# Redesigning a nanobody against a plasmid-related protein

The target was a plasmid-related protein from Pseudomonadota: MSATLTTLKERYSVLLTLAQLAEVLNRSPDGLRISLSSSQSDWADQINSTKVKIGRRVYFRTEGIARLIDEAFSAHDS

The starting nanobody, numbered sequentially along its chain, was: QVQLVESGGGVVQPGRSLRLSCAASGFTGLLNVMGWYRQAPGKQRELVASILIVGGRTNYADSVKGRFTISRDNSKNTMYLQMNSLKPEDTAVYYCARGQLPLGRGYVEYDYWGQGTQVTVSS

The two are predicted to dock like this:
């Protein structure tokens, strides 16, 4: 388990609400919602692939978000 | 509100060690990246090491791998660069920097920089 995942699970548990994901990404919840619904970027598609519905609520799997963060940091080279 | 305060530079002999500190305050968000850059006279500024604040993942330039260690104190907003086995080619002004991991493709754009601290390695 990556240190990113450990940190996020300790703070948010195993699922993120949209508001919690917006906090992680330093975005407004409304701005994030618009970006995820209207974006054609690989990043938005990857975030949307972590969605899970429980009842009427939509969440994002914390382990999926942590993996995307770690991958983005690893792609940052020089 | 955002402040980067550097310390620890100096003049040392080859083979010795130095530890640089960067006290950082006023940052919000979990995707902060902190980094150390250096610039020698007549050369381009280059990345030395970086750390993703959430989780502490690190990255290093090939020229410093195995000799330098970036870390942070979990109880403080302080980043360190431990520089061991220093060589004359490590002589440069070292800058602490902060940015955010971008959404999507791209590289970290560092938008806050410290004043720089001189490190001189000479016999």
């Amino acid at each position: 388990m990556s240190a990113t995942l450990t940190t996020l699970k300790e703070r948010y548990s195993v699922l993120l609400t949209l508001a919690q994901l917006a906090e992680v990404l330093n975005r407004s919840p409304d701005g994030l919602r618009i970006s995820l619904s209207s974006s054609q970027s690989d990043w938005a598609d990857q975030i949307n692939s972590t969605k899970v519905k429980i009842g009427r609520r939509v969440y994002f799997r914390t382990e999926g978000i942590a993996r995307l963060i770690d991958e983005a940091f690893s792609a940052h080279d020089s | 509100q955002v402040q980067l305060v550097e310390s620890g530079g100096g003049v040392v002999q080859p083979g010795r060690s130095l530890r640089l500190s960067c006290a950082a305050s006023g940052f919000t968000g979990l995707l902060n990246v902190m980094g150390w850059y250096r610039q020698a006279p007549g050369k381009q500024r280059e990345l030395v090491a970086s750390i993703l604040i959430v989780g502490g993942r690190t990255n290093y330039a090939d020229s410093v791998k195995g000799r330098f260690t970036i870390s942070r104190d979990n109880s403080k907003n302080t980043m360190y660069l431990q520089m061991n086995s220093l060589k004359p080619e490590d002589t440069a002004v070292y800058y602490c920097a902060r940015g955010q991991l971008p959404l999507g493709r791209g590289y970290v754009e560092y938008d806050y920089w410290g004043q720089g601290t001189q490190v001189t390695v000479s016999s």

Nothing here was measured: every structure and every effect on binding is a computed prediction.

## Step 1: R57M and L103I

We begin with R57M in CDR2 and L103I in CDR3, which left predicted affinity about the same. Arg57 had formed a salt bridge with the target's Asp70; methionine gave that up but lay against Asp70 and Phe73. Residue 103 moved from the target's Leu25 to Trp43 and Ile69, adding a backbone hydrogen bond to Trp43. Perhaps gains offset losses. The starting design remained the template, our best design so far.

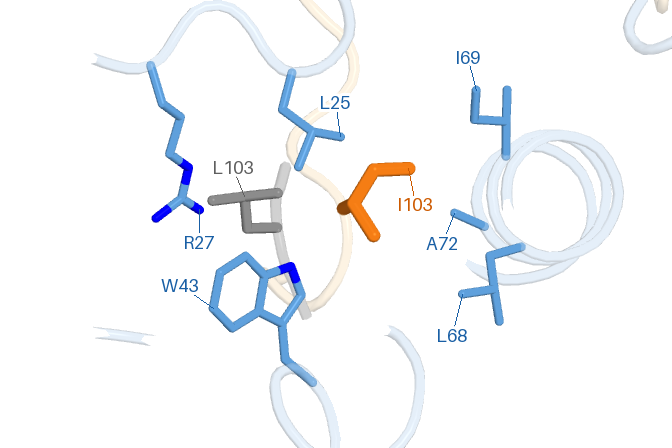
L103I, with the old side chain in gray, the new in orange, and target residues including Leu25, Trp43 and Ile69 in blue. These views use one predicted model apiece and draw its polar contacts as dashes; a bond that most other predictions lack is treated as absent in the text.

## Step 2: R57S and L103V

With R57S and L103V, the nanobody was about as likely to bind, by the model. Ser57 lost the salt bridge but still touched the target's Phe73, and Val103 stayed on its Leu25. The binder's Gln100 gained a hydrogen bond to the target's Asn26. Apparently the salt bridge was dispensable. Neither mutation was kept.

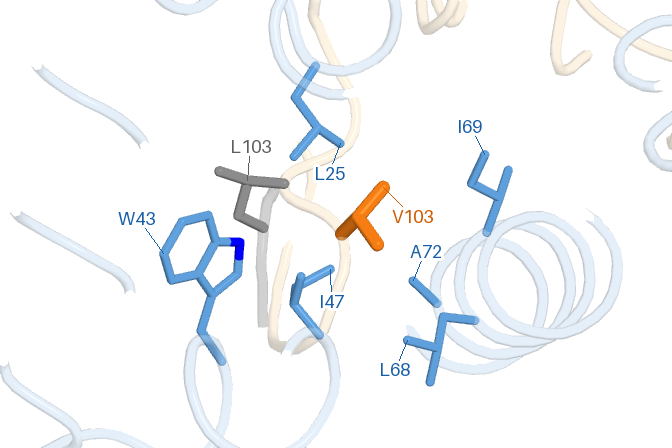
L103V near the target's Leu25, Trp43 and Ile69, with the old binder superimposed on the new pose.

## Step 3: V33W and L52F

Next came V33W in CDR1 and L52F in CDR2, a pair expected to reduce affinity sharply. Val33 and Leu52 had both rested against the target's Phe73. The mutant could not be placed reliably, so there were no new contacts to read, but the bulky rings may have crowded the space that Phe73 occupied.

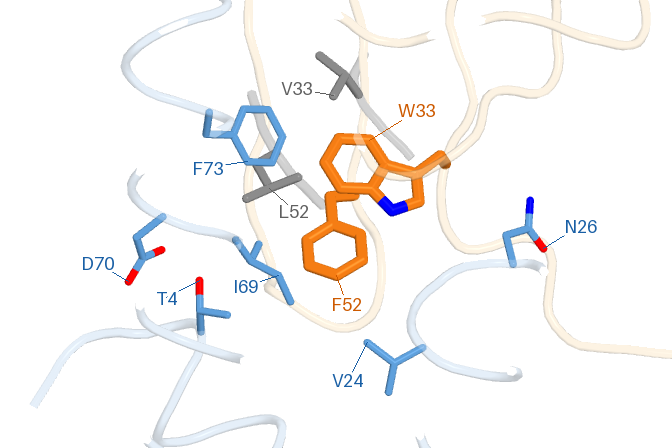
V33W and L52F, with target residues including Ile69, Asp70 and Phe73.

## Step 4: I53S and N59K

The CDR2 mutations I53S and N59K were expected to enhance affinity. Asn59 had simply leaned on the target's Phe73. Lysine kept that contact and hydrogen-bonded to the target backbone at Phe73, Ser74 and His76, where a helix ends and exposed carbonyls can welcome a positive amine. The binder's Ser50 also met Phe73.

Residue 53 had no stable target contact before or after, so lysine offered the more obvious explanation, though it was not tested alone. Both mutations entered the template.

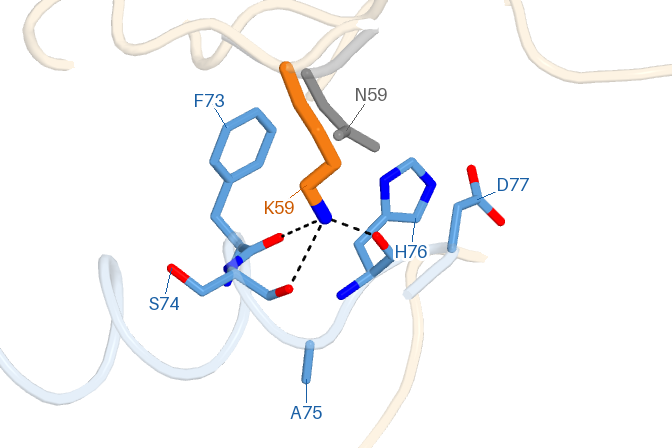
N59K beside the target segment from Phe73 to Asp77.

## Step 5: R57N and L101Y

Combining R57N with L101Y in CDR3 made binding less likely, by the model. Asn57 replaced the salt bridge to the target's Asp70 with a hydrogen bond and lost arginine's bond to Ser74. Tyr101 covered the target's Ile69, Ala72 and Phe73, as leucine had, and added hydrogen bonds to their backbone. Those bonds did not make a better design, possibly because burying a hydroxyl costs it its water. The template stayed.

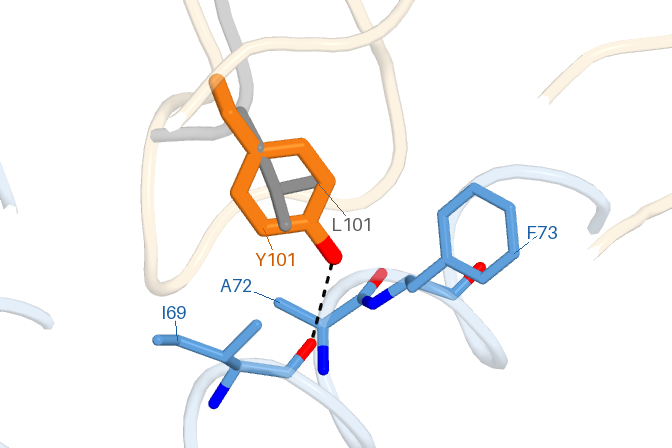
L101Y with the target's Ile69, Ala72 and Phe73.

## Step 6: R57I and G104W

Affinity was expected to fall with R57I and the CDR3 mutation G104W. Ile57 touched the target's Asp70 and Phe73 without arginine's polar bonds. Gly104 had only grazed the target, whereas tryptophan pressed against its Arg27 and Trp43. Meanwhile the binder's Leu30, Ser50 and Leu52 lost some packing, suggesting that the large ring may have nudged the interface. Both mutations were dropped.

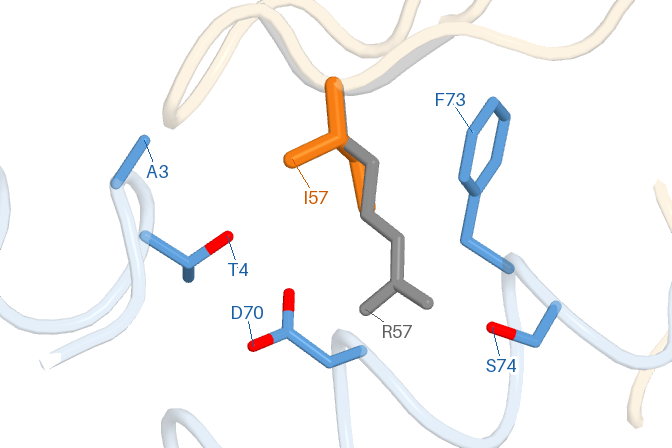
R57I near the target's Asp70, Phe73 and Ser74.

## Step 7: G104E and Y107T

Two CDR3 mutations, G104E and Y107T, made little difference to expected affinity. Glu104 settled against the target's Trp43, and residue 107, previously without a lasting contact, brushed its Asp77. The binder's Lys59 made further contact with the target's His76. These additions seemed to matter little, and the template was unchanged.

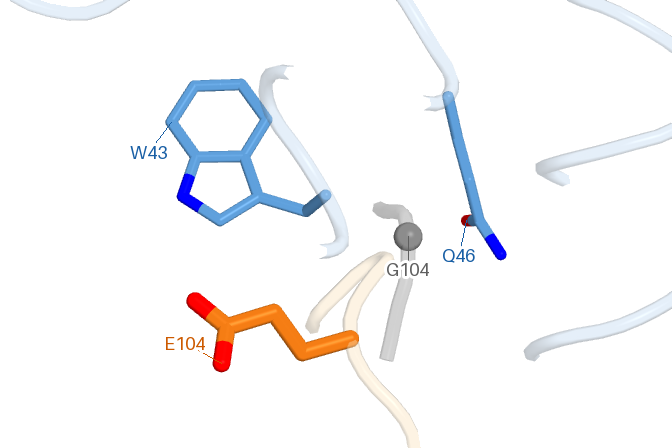
G104E with the target's Trp43 and Gln46.

## Step 8: K59S and G104A

The model found the design with K59S and G104A roughly as likely to bind as the template. Serine lost lysine's bonds to the target backbone, but stayed on Phe73 and hydrogen-bonded to Asp77. Ala104 added packing against the target's Asp42 and Trp43. The new contacts may have compensated for the old, but neither mutation went forward.

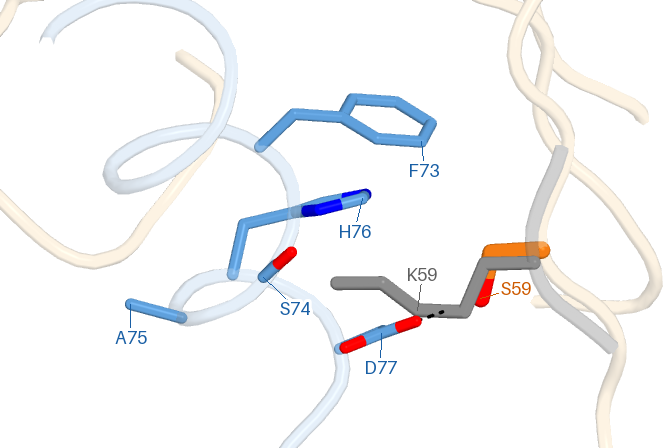
K59S alongside target residues Phe73 through Asp77.

## Step 9: V33G and Y110K

Pairing V33G with Y110K in CDR3 left the nanobody far less likely to bind, by the model. No trustworthy arrangement of the complex emerged. Glycine removed the side chain that had met the target's Phe73, while Tyr110 had only skimmed its His76 and Asp77. Together with step 3, this suggested that position 33 needed something close to valine's size, although both tests included a second mutation.

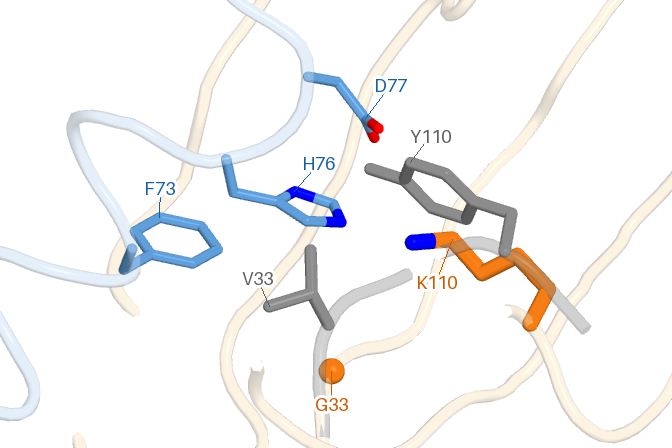
V33G and Y110K with the target's Phe73, His76 and Asp77.

## Step 10: G55A and L101I

G55A in CDR2, together with L101I, was expected to reduce affinity. Ala55 gained packing on the target's Ala3 and Thr4, but its neighbor Val54 let go of the target's Thr4 and Leu8. Ile101 held the target's Ile69 while losing Ala72 and Phe73. Isoleucine branches nearer the backbone than leucine, so shape may have mattered here as well as hydrophobicity. The pair was set aside.

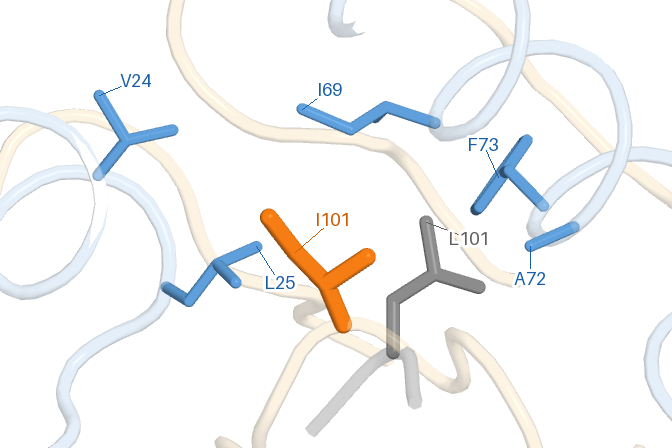
L101I among target residues including Ile69, Ala72 and Phe73.

## Step 11: L52I and V54S

Predicted affinity held about level after L52I and V54S in CDR2. Ile52 kept the target's Phe73 but lost Ile69. Val54 had lain against the target's Thr4, Thr7 and Leu8; serine instead touched Ala3 and Thr4, hydrogen-bonding to the latter. Even the loss of the binder's Arg57 salt bridge was tolerated. A small polar residue could apparently serve beside this helix, but the template stood.

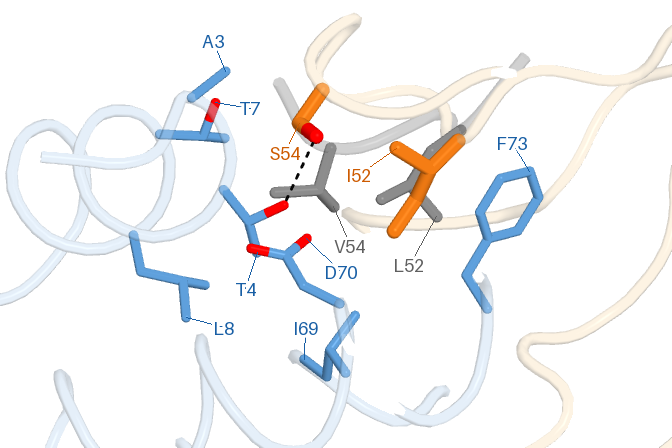
L52I and V54S with target residues including Ala3, Thr4, Ile69 and Phe73.

## Step 12: K59N and Q100W

K59N, combined with Q100W in CDR3, lowered the modelled likelihood of binding. The restored asparagine touched the target's Phe73 and Asp77 without lysine's backbone bonds. Gln100 had made glancing contact with the target's Asn26, and tryptophan found no consistent partner. Little seemed to replace what was lost, and neither mutation was retained.

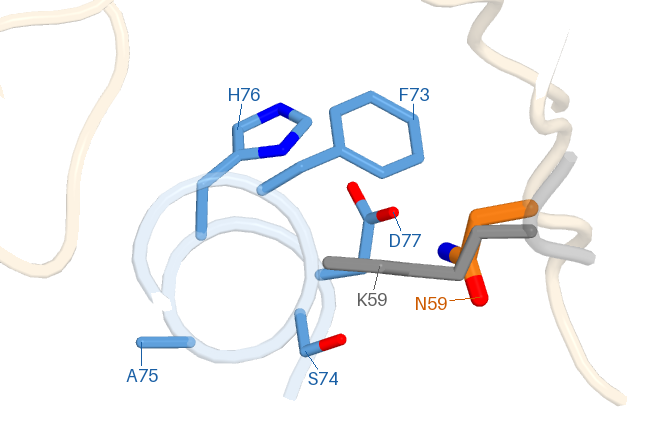
K59N next to the target's Phe73, His76 and Asp77.

## Step 13: K59V and G104E

A reduction in affinity was also expected from K59V with G104E. Valine exchanged lysine's hydrogen bonds for packing on the target's Phe73, His76 and Asp77, while Glu104 again met its Trp43. Because G104E had been tolerated in step 7, albeit with another partner, suspicion fell on the short, branched valine. The template kept its lysine.

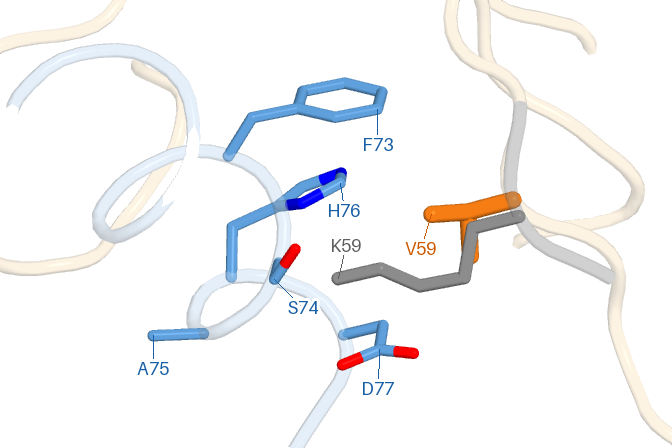
K59V beside target residues Phe73 to Asp77.

## Step 14: T58Y and K59N

With T58Y and K59N side by side in CDR2, the design was much less likely to bind, by the model, and was discarded. This time Asn59 touched only the target's Asp77, losing both the backbone bonds and Phe73. The binder's Ser50 also left Phe73, which Tyr58, like threonine before it, scarcely reached. Poorer coverage of that ring might explain why the drop exceeded that of step 12.

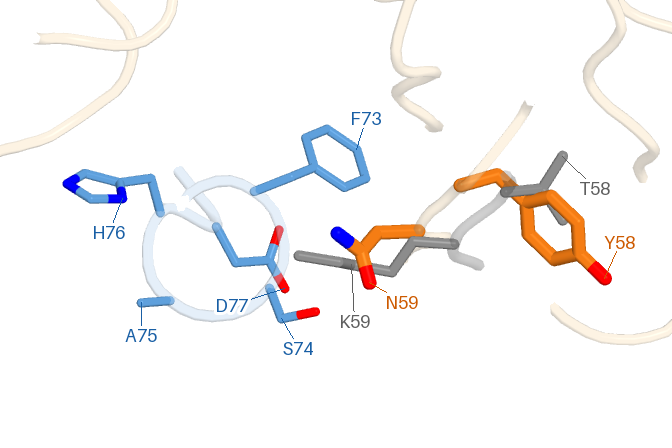
T58Y and K59N with the target stretch from Phe73 to Asp77.

## Step 15: L101Y and P102R

The adjacent CDR3 mutations L101Y and P102R were expected to weaken binding. Tyr101 lay on the target's Ile69 and Ala72 and bonded to the Ile69 backbone, but lost Phe73. Pro102 had lightly touched the target's Ala72; arginine made no dependable contact, and removing proline may have loosened the loop. Again a design lacking Leu101 fell behind the template.

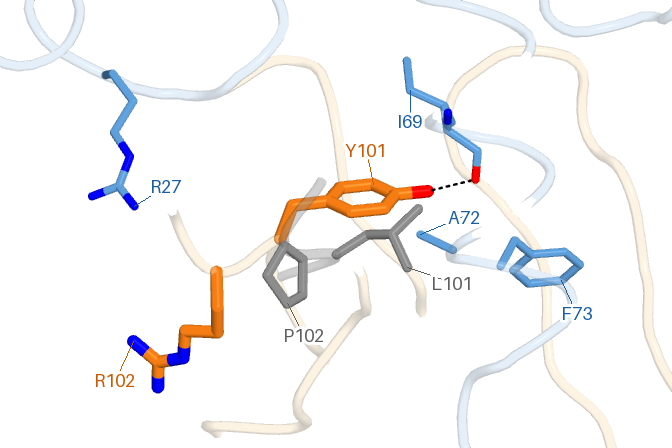
L101Y and P102R with the target's Arg27, Ile69, Ala72 and Phe73.

## Step 16: K59L and P102I

K59L and P102I made the nanobody more likely to bind, by the model. Leu59 gave up lysine's hydrogen bonds and nestled against the target's Phe73 and His76. Ile102, like proline, only grazed the target's Ala72, and the binder's Leu31 regained the target's Leu25.

So position 59 did not require a charge. Leucine may have fitted better than the shorter valine, but the contacts did not clearly explain the gain, and Ile102 could have contributed through loop shape. Both mutations were kept.

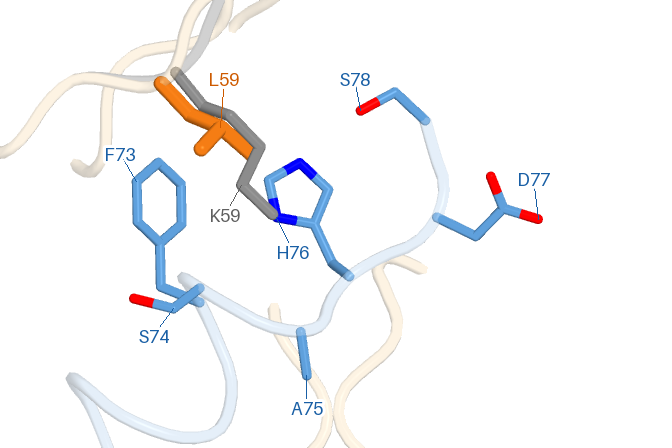
K59L with target residues Phe73 through Ser78.

## What this target wants from a binder

The best design came from step 16 and carried I53S, K59L and P102I. By the model, it was far more likely to bind than the starting nanobody, although its interface was predicted with only moderate confidence.

Its sequence was: QVQLVESGGGVVQPGRSLRLSCAASGFTGLLNVMGWYRQAPGKQRELVASILSVGGRTLYADSVKGRFTISRDNSKNTMYLQMNSLKPEDTAVYYCARGQLILGRGYVEYDYWGQGTQVTVSS

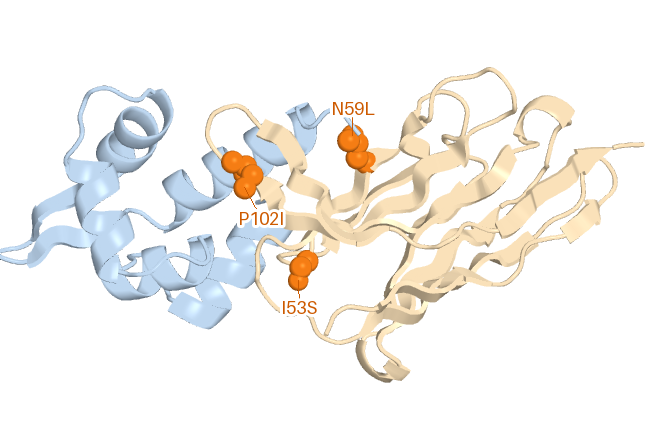
The whole final complex, with the target in pale blue, the binder in pale orange, and side chains that differ from the start as orange spheres.

Above all, the predictions favored close, largely aliphatic packing around the target's Phe73, supplied by the binder's Val33, Ser50, Leu52, Arg57, Leu59 and Leu101. Valine at 33, leucine or isoleucine at 52, and leucine at 101 appeared to suit this center. At 59, the improved designs carried leucine for packing or lysine for backbone hydrogen bonds; serine was tolerated, while asparagine and valine appeared in poorer designs.

Around that center, the binder's Leu30, Leu31 and Leu103 covered a hydrophobic patch formed by the target's Tyr12, Val24, Leu25 and Ile69, and its Ser50, Gly106 and Val108 engaged the target's His76. Position 103 accepted other branched aliphatic residues, and 54 accepted serine. Arg57 retained its salt bridge to the target's Asp70, though that bond seemed optional.

The predictions argued against drastic size changes at 33, replacing Leu101, and introducing large aromatics at 52, 58, 100 or 104. Because mutations always came in pairs, these preferences remain inferences. Extra contacts alone often brought no predicted benefit, and a good fit around the target's Phe73 seemed the safer thing to preserve.